Biochemist: How does a binder cover a greasy surface while satisfying the backbone hydrogen bonds of an exposed strand? That is the problem posed by this site on 17-beta-hydroxysteroid dehydrogenase type 6-like, from Python bivittatus.

The target sequence is: MWLYLAALVGLYLLRRWYRERDTVENLTGKYAFITGCDTGFGNQLARQLDARGLRVLAACLTPEGAEQLEKVTSNRLKTTLLDVTSTESVAAATEWVKTCVGDK

The starting 82-residue minibinder is: DFRDAVRAIIFPPGDLAEGKRRAERRLRRARSRGAIRRFRRHLRVALTIARRIAEDNDDAEDLFVVVPFPEDEDGEPAAAQA

This is the structural model for those sequences.
């Protein structure tokens, strides 16, 4: 139940922003970078935003977590591996996000 | 604020101060030391990524950085682990 509410709140906020700002050309052109997508709320949020058409850039700790998320989401969602305790991993994820957003 | 109603901190890379302010409010409510440490670690990384993107790319206004906040401890029930 709260999963539905969280997804509806996310979609409502995007629609409200649209009504207030006139930036309406491409709701599906927006990117959301989400950390902690292997499990928990991050996983649920990634799936719900992807179902609504956002381009989700999901950061997962393990390849298994990334694979499971990709299995239940669209081709728009892209995953990367991110270990928040590793400076090298953080640097790699930063460049990955820049590339994804830059490719539009 | 609607961004406070979601169990995540959501901010554009160009407004790090808003991200930090929202994070501080959520941390004041947090009760689990483990959840606080995990959140702070993820938040630090997310802010670093956001800052670097904002410095290099004006297109960052089409990007939102989302840091999920765990409300509950990430421990498992003992029966589930056996």
């Amino acid at each position: 139940m709260w999963l539905y509410l969280a997804a509806l709140v996310g979609l409502y906020l995007l629609r409200r922003w649209y009504r207030e700002r006139d930036t309406v050309e491409n709701l599906t052109g927006k990117y959301a970078f989400i950390t902690g997508c292997d499990t928990g709320f991050g996983n649920q949020l990634a799936r719900q935003l992807d179902a609504r058409g956002l381009r989700v850039l999901a950061a997962c700790l393990t390849p298994e977590g990334a694979e499971q998320l990709e299995k239940v989401t669209s081709n728009r969602l892209k995953t990367t591996l991110l270990d928040v305790t590793s400076t090298e991993s953080v640097a790699a994820a930063t460049e990955w996000v820049k590339t994804c957003v830059g490719d539009k | 604020d609607f961004r406070d109603a979601v169990r995540a901190i959501i901010f554009p890379p160009g407004d790090l101060a808003e991200g930090k302010r929202r994070a501080e409010r959520r941390l004041r409510r947090a009760r689990s030391r483990g959840a606080i440490r995990r959140f702070r670690r993820h938040l630090r990384v997310a802010l670093t990524i956001a800052r670097r993107i904002a410095e290099d790319n004006d297109d960052a206004e089409d990007l939102f950085v989302v840091v999920p906040f765990p409300e509950d401890e990430d421990g498992e029930p003992a029966a589930a682990q056996a």

Structural biologist: Every structure and outcome here is computed rather than measured. Each mutant is built on, and compared with, the best design so far, the incumbent.

Biochemist: What does Leu63 to Arg do, in the binder's second strand?

Structural biologist: It is predicted to weaken binding greatly. Leucine rests against the target's Tyr31 and Val101, a nonpolar patch that probably accommodates a charge poorly. The mutant cannot be placed reliably, so its contacts are unknown.

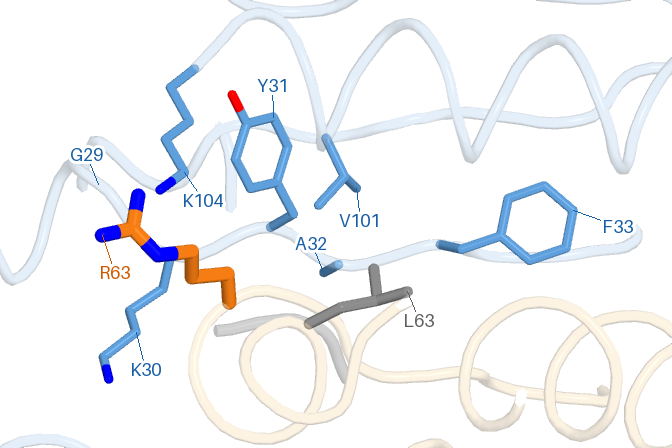
Leu63 to Arg, overlaid on the earlier pose, with the old side chain gray, the new one orange and target residues, including Tyr31 and Val101, blue. Dashes in these pictures mark polar contacts in a single prediction; the text goes by what most predictions agree on, which may be fewer bonds.

Biochemist: And Phe2 to Tyr in a loop, with Arg41 to Ser in the second helix?

Structural biologist: The pair ranks about level. Neither aromatic residue holds a contact, while serine gives up arginine's packing against target Val84 and Thr85, and the binder shifts. That packing seems dispensable.

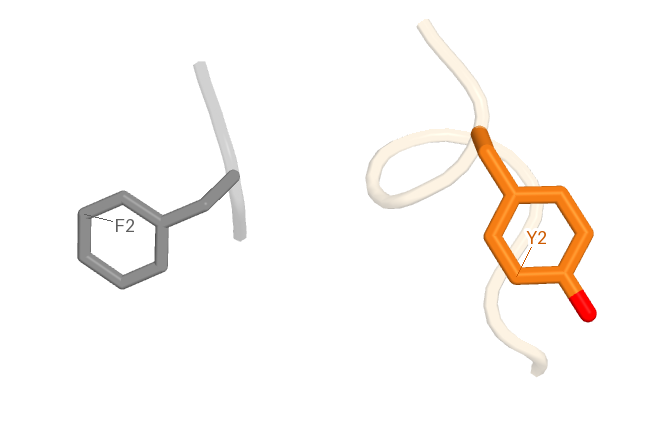
Phe2 to Tyr, with the old binder overlaid on the new pose.

Biochemist: What about Asp62 to Trp, just before the second strand?

Structural biologist: It comes out behind in the prediction. Tryptophan keeps the backbone hydrogen bond to target Tyr31 and lies against Tyr31, Val101 and Lys104, but forfeits the salt bridge to Lys30. The binder moves, and its Asp56 and Leu63 lose some packing. The added surface apparently cannot repay those losses.

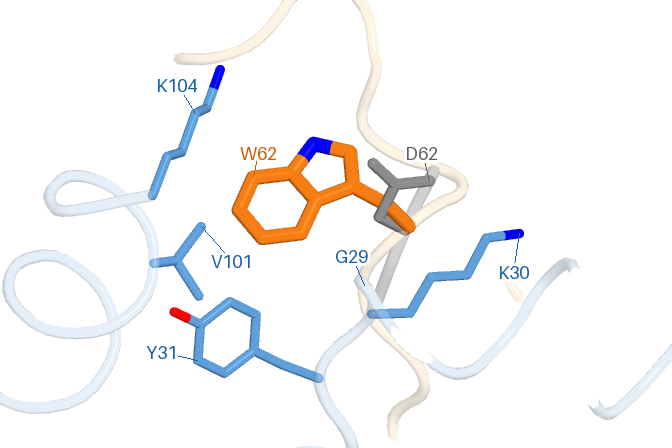
Asp62 to Trp beside target Lys30, Tyr31, Val101 and Lys104.

Biochemist: Within that strand, how does Val66 to Phe fare?

Structural biologist: It ranks lower. Backbone bonds to target Phe33 and Thr35 survive, and the ring reaches beyond Ile34 to Ala32, Leu45 and Leu49. However, binder Leu63 loses target Val101, so the bulk may disturb the fit along the strand.

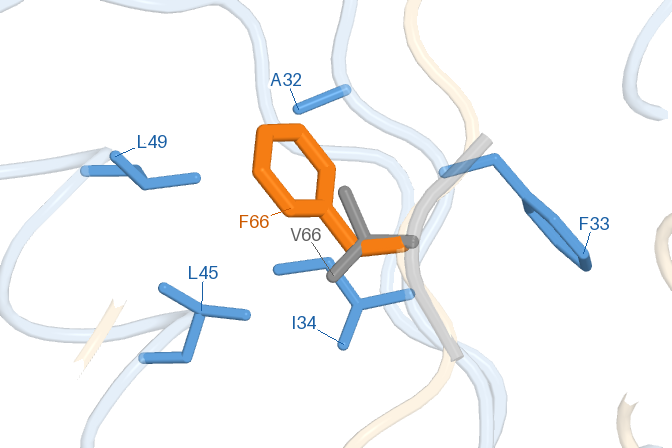
Val66 to Phe among target Ala32, Ile34, Leu45 and Leu49.

Biochemist: And Pro12 to Arg, in a loop?

Structural biologist: It is predicted to strengthen binding, and this mutant becomes the incumbent. Neither residue has a steady partner, so the effect may be indirect. As the pose changes, binder Glu71 meets target Phe41, and binder Val45 leaves target Leu82.

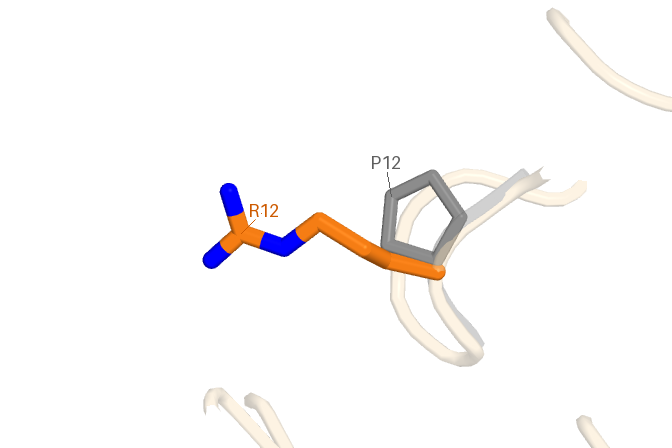
Pro12 to Arg, with no target residue near enough to draw.

Biochemist: What happens with Ala80 to Ser, near the binder's tail?

Structural biologist: The ranking hardly moves. Alanine grazes target Thr39 and serine grazes Val84, so the hydroxyl probably has little to engage.

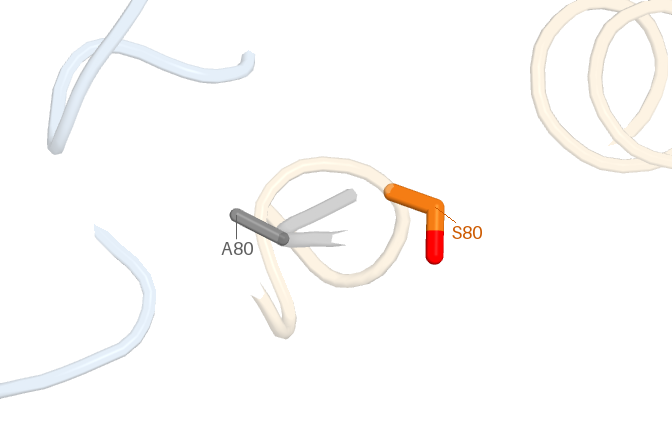
Ala80 to Ser, with the old binder overlaid on the new pose.

Biochemist: And Arg41 to Pro, in the second helix?

Structural biologist: It comes out about even, although proline often disrupts helices. It keeps target Val84 but loses Thr85. Elsewhere, binder Val45 regains target Leu82, while binder Glu71 leaves target Phe41.

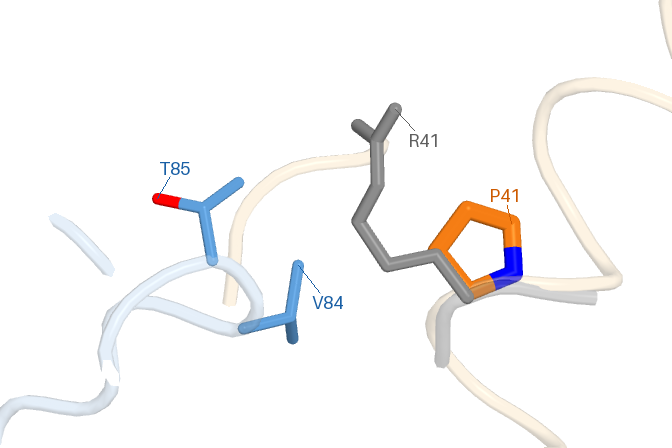
Arg41 to Pro beside target Val84 and Thr85.

Biochemist: What does Phe2 to Trp do?

Structural biologist: Predicted binding is essentially unchanged. Phenylalanine only brushes target Val9, and the larger ring finds no lasting partner.

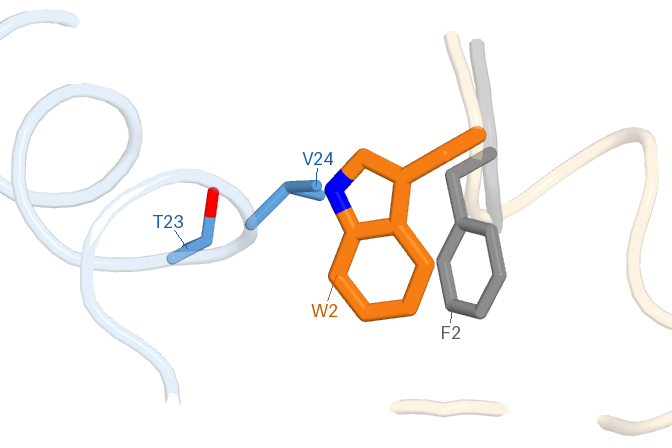
Phe2 to Trp near target Thr23 and Val24, with the old binder overlaid on the new pose.

Biochemist: And Val65 to Trp, in the second strand?

Structural biologist: It is predicted to destabilize the complex severely. A glancing contact with target Phe33 becomes full packing, while binder Glu71 loses target Phe41. Crowding is plausible, but the contacts don't explain so large a drop.

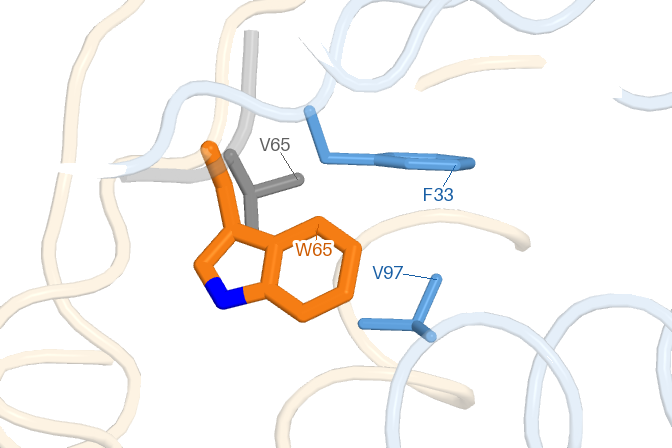
Val65 to Trp beside target Phe33 and Val97.

Biochemist: How about Ile49 to Glu, in the second helix?

Structural biologist: It ranks far lower. Isoleucine fits against target Phe33, Val90 and Thr94. Glutamate gains a hydrogen bond to Thr94 but loses Val90, and the binder shifts. That bond probably cannot pay for stripping water from a carboxylate.

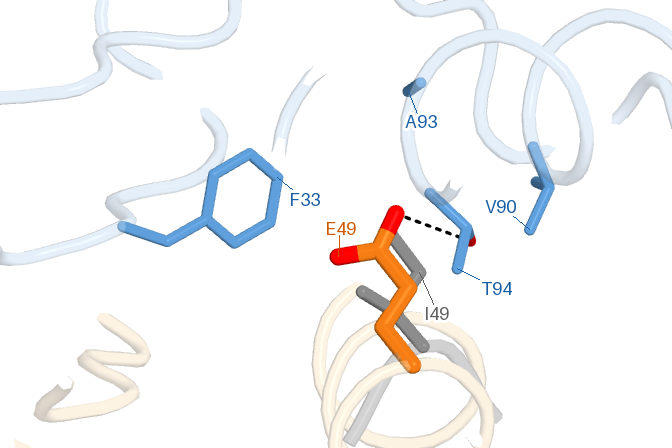
Ile49 to Glu among target Phe33, Val90 and Thr94.

Biochemist: And Phe2 to Val with Pro68 to Phe, the latter in the second strand?

Structural biologist: Together they are predicted to diminish binding sharply, and no reliable pose emerges. Proline nestles against target Ile34, Thr35, Phe41 and Gly42, where a large ring may not fit. That makes it a likelier cause than the peripheral position 2, though neither substitution is isolated.

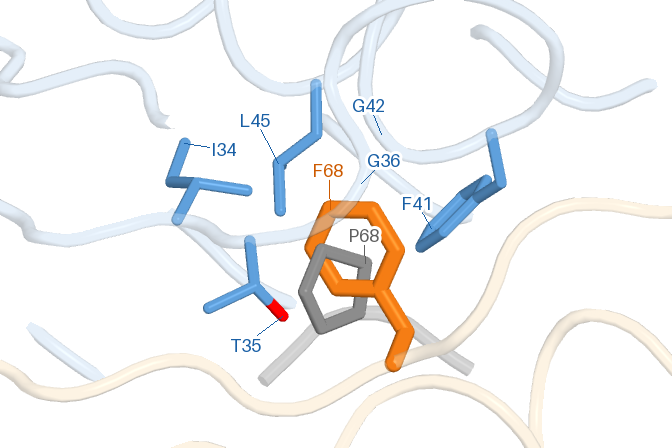
Pro68 to Phe among target Ile34, Thr35, Phe41 and Gly42.

Biochemist: What about Ile49 to Val with Ala80 to Arg?

Structural biologist: That mutant roughly ties the incumbent. Valine keeps target Phe33 but loses Val90 and Thr94, and arginine finds no steady contact. In the shifted pose, binder His42 gains packing against target Thr35.

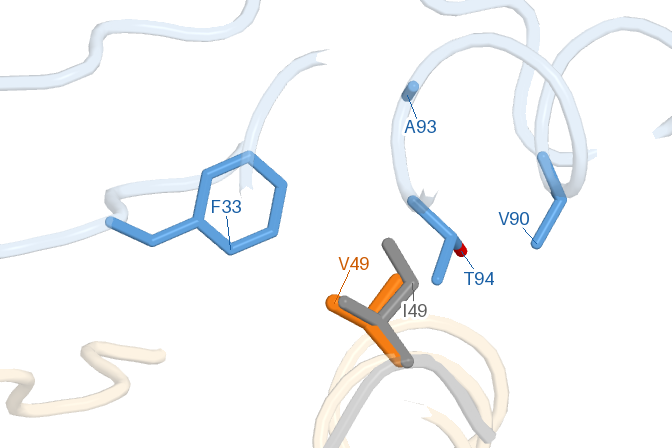
Ile49 to Val beside target Phe33, Val90 and Thr94.

Biochemist: And Phe2 to Leu with Arg41 to Lys?

Structural biologist: The prediction is much the same. Leucine reaches the target's Arg52, while lysine loses target Thr85 and only skims Val84. Both binder positions again look tolerant.

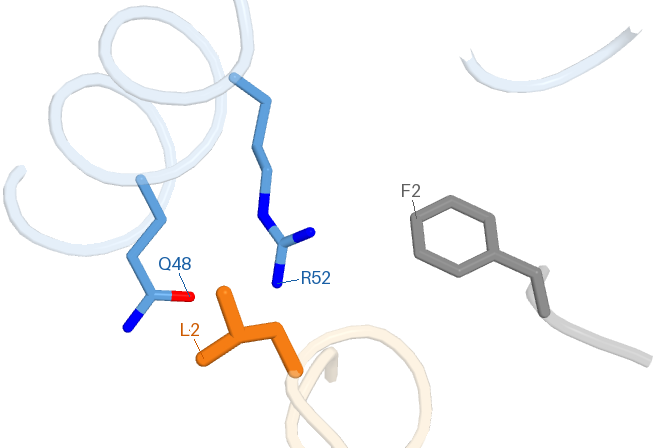
Phe2 to Leu near target Gln48 and Arg52, with the old binder overlaid on the new pose.

Biochemist: What do Val45 to Ala and Asp56 to Ala do, both in the second helix?

Structural biologist: They are predicted to stabilize the complex, and join Arg12 in the incumbent. Ala45 keeps target Val84 but releases Val90, which binder Thr48 now covers. Ala56 gives up the salt bridge to target Lys98, and binder Arg41 loses its packing. Smaller side chains may let the helix settle differently, but neither substitution can be credited alone.

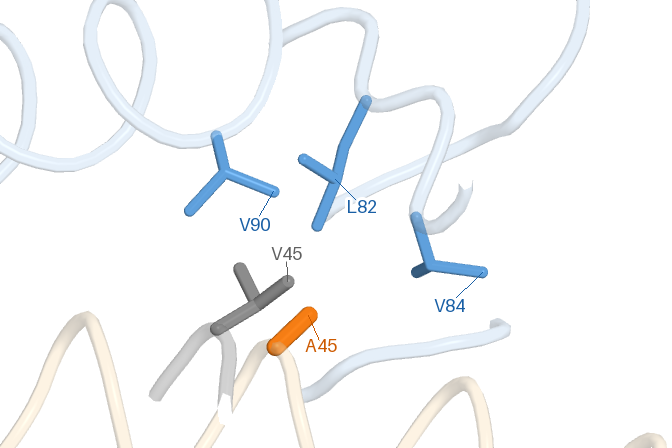
Val45 to Ala beside target Leu82, Val84 and Val90.

Biochemist: On that background, what about Ile49 to Val alone?

Structural biologist: It ranks about equal, so isoleucine stays. The pose shifts, and valine again keeps only target Phe33. Compared with glutamate, this suggests that nonpolar character matters more here than reach.

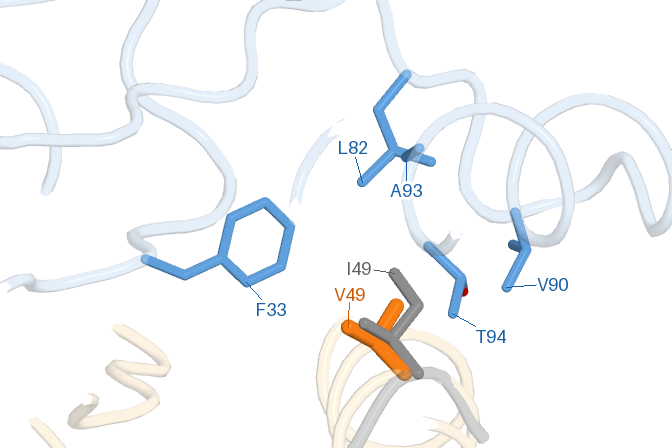
Ile49 to Val among target Phe33, Leu82, Val90 and Thr94.

Biochemist: And Ala5 to Pro, in the binder's opening loop?

Structural biologist: It comes out ahead in the prediction and is kept. Neither residue holds a target contact, though the binder moves and its Phe69 leaves target Phe41. Proline might restrict the loop usefully, but the contacts don't explain the gain.

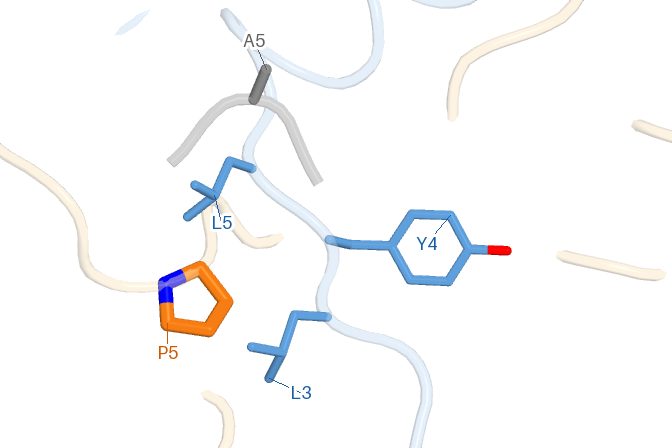
Ala5 to Pro near target Leu3, Tyr4 and Leu5, with the old binder overlaid on the new pose.

Biochemist: Which design is best overall?

Structural biologist: The one carrying Ala5 to Pro, Pro12 to Arg, Val45 to Ala and Asp56 to Ala. It ranks far above the start, with a confidently predicted interface in which its Arg12 now lies against target Trp17.

Its sequence is: DFRDPVRAIIFRPGDLAEGKRRAERRLRRARSRGAIRRFRRHLRAALTIARRIAEANDDAEDLFVVVPFPEDEDGEPAAAQA

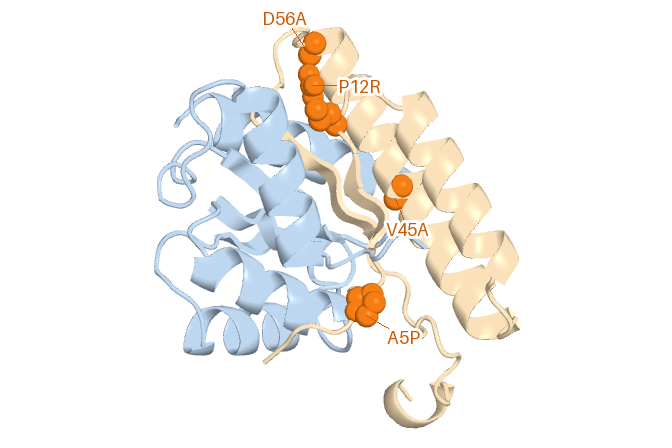
The final complex, with the target pale blue, the binder pale orange and side chains that differ from the start as orange spheres.

Biochemist: So what does this target want from a binder?

Structural biologist: The predictions favor a strand that pairs with the target's, using the backbone of binder Asp62, Phe64 and Val66 to bond to target Tyr31, Phe33 and Thr35. Along it, they favor an acid at 62 for target Lys30 and Lys104, a nonpolar residue at 63, compact side chains at 65 and 66, and probably proline at 68. Binder Phe64 also covers target Leu14 and Trp17, and binder His42 hydrogen-bonds to target Thr35, though no mutant tests either.

On the binder's helix, they favor isoleucine or valine at 49 against target Phe33, and alanines at 45 and 56 as a pair. Positions 2, 41 and 80 appear permissive, while proline at 5 and arginine at 12 help for reasons that remain unclear. They disfavor charge in the nonpolar contacts at 49 and 63, and large aromatic rings at 62, 65 and 66, even when those rings touch more of the target.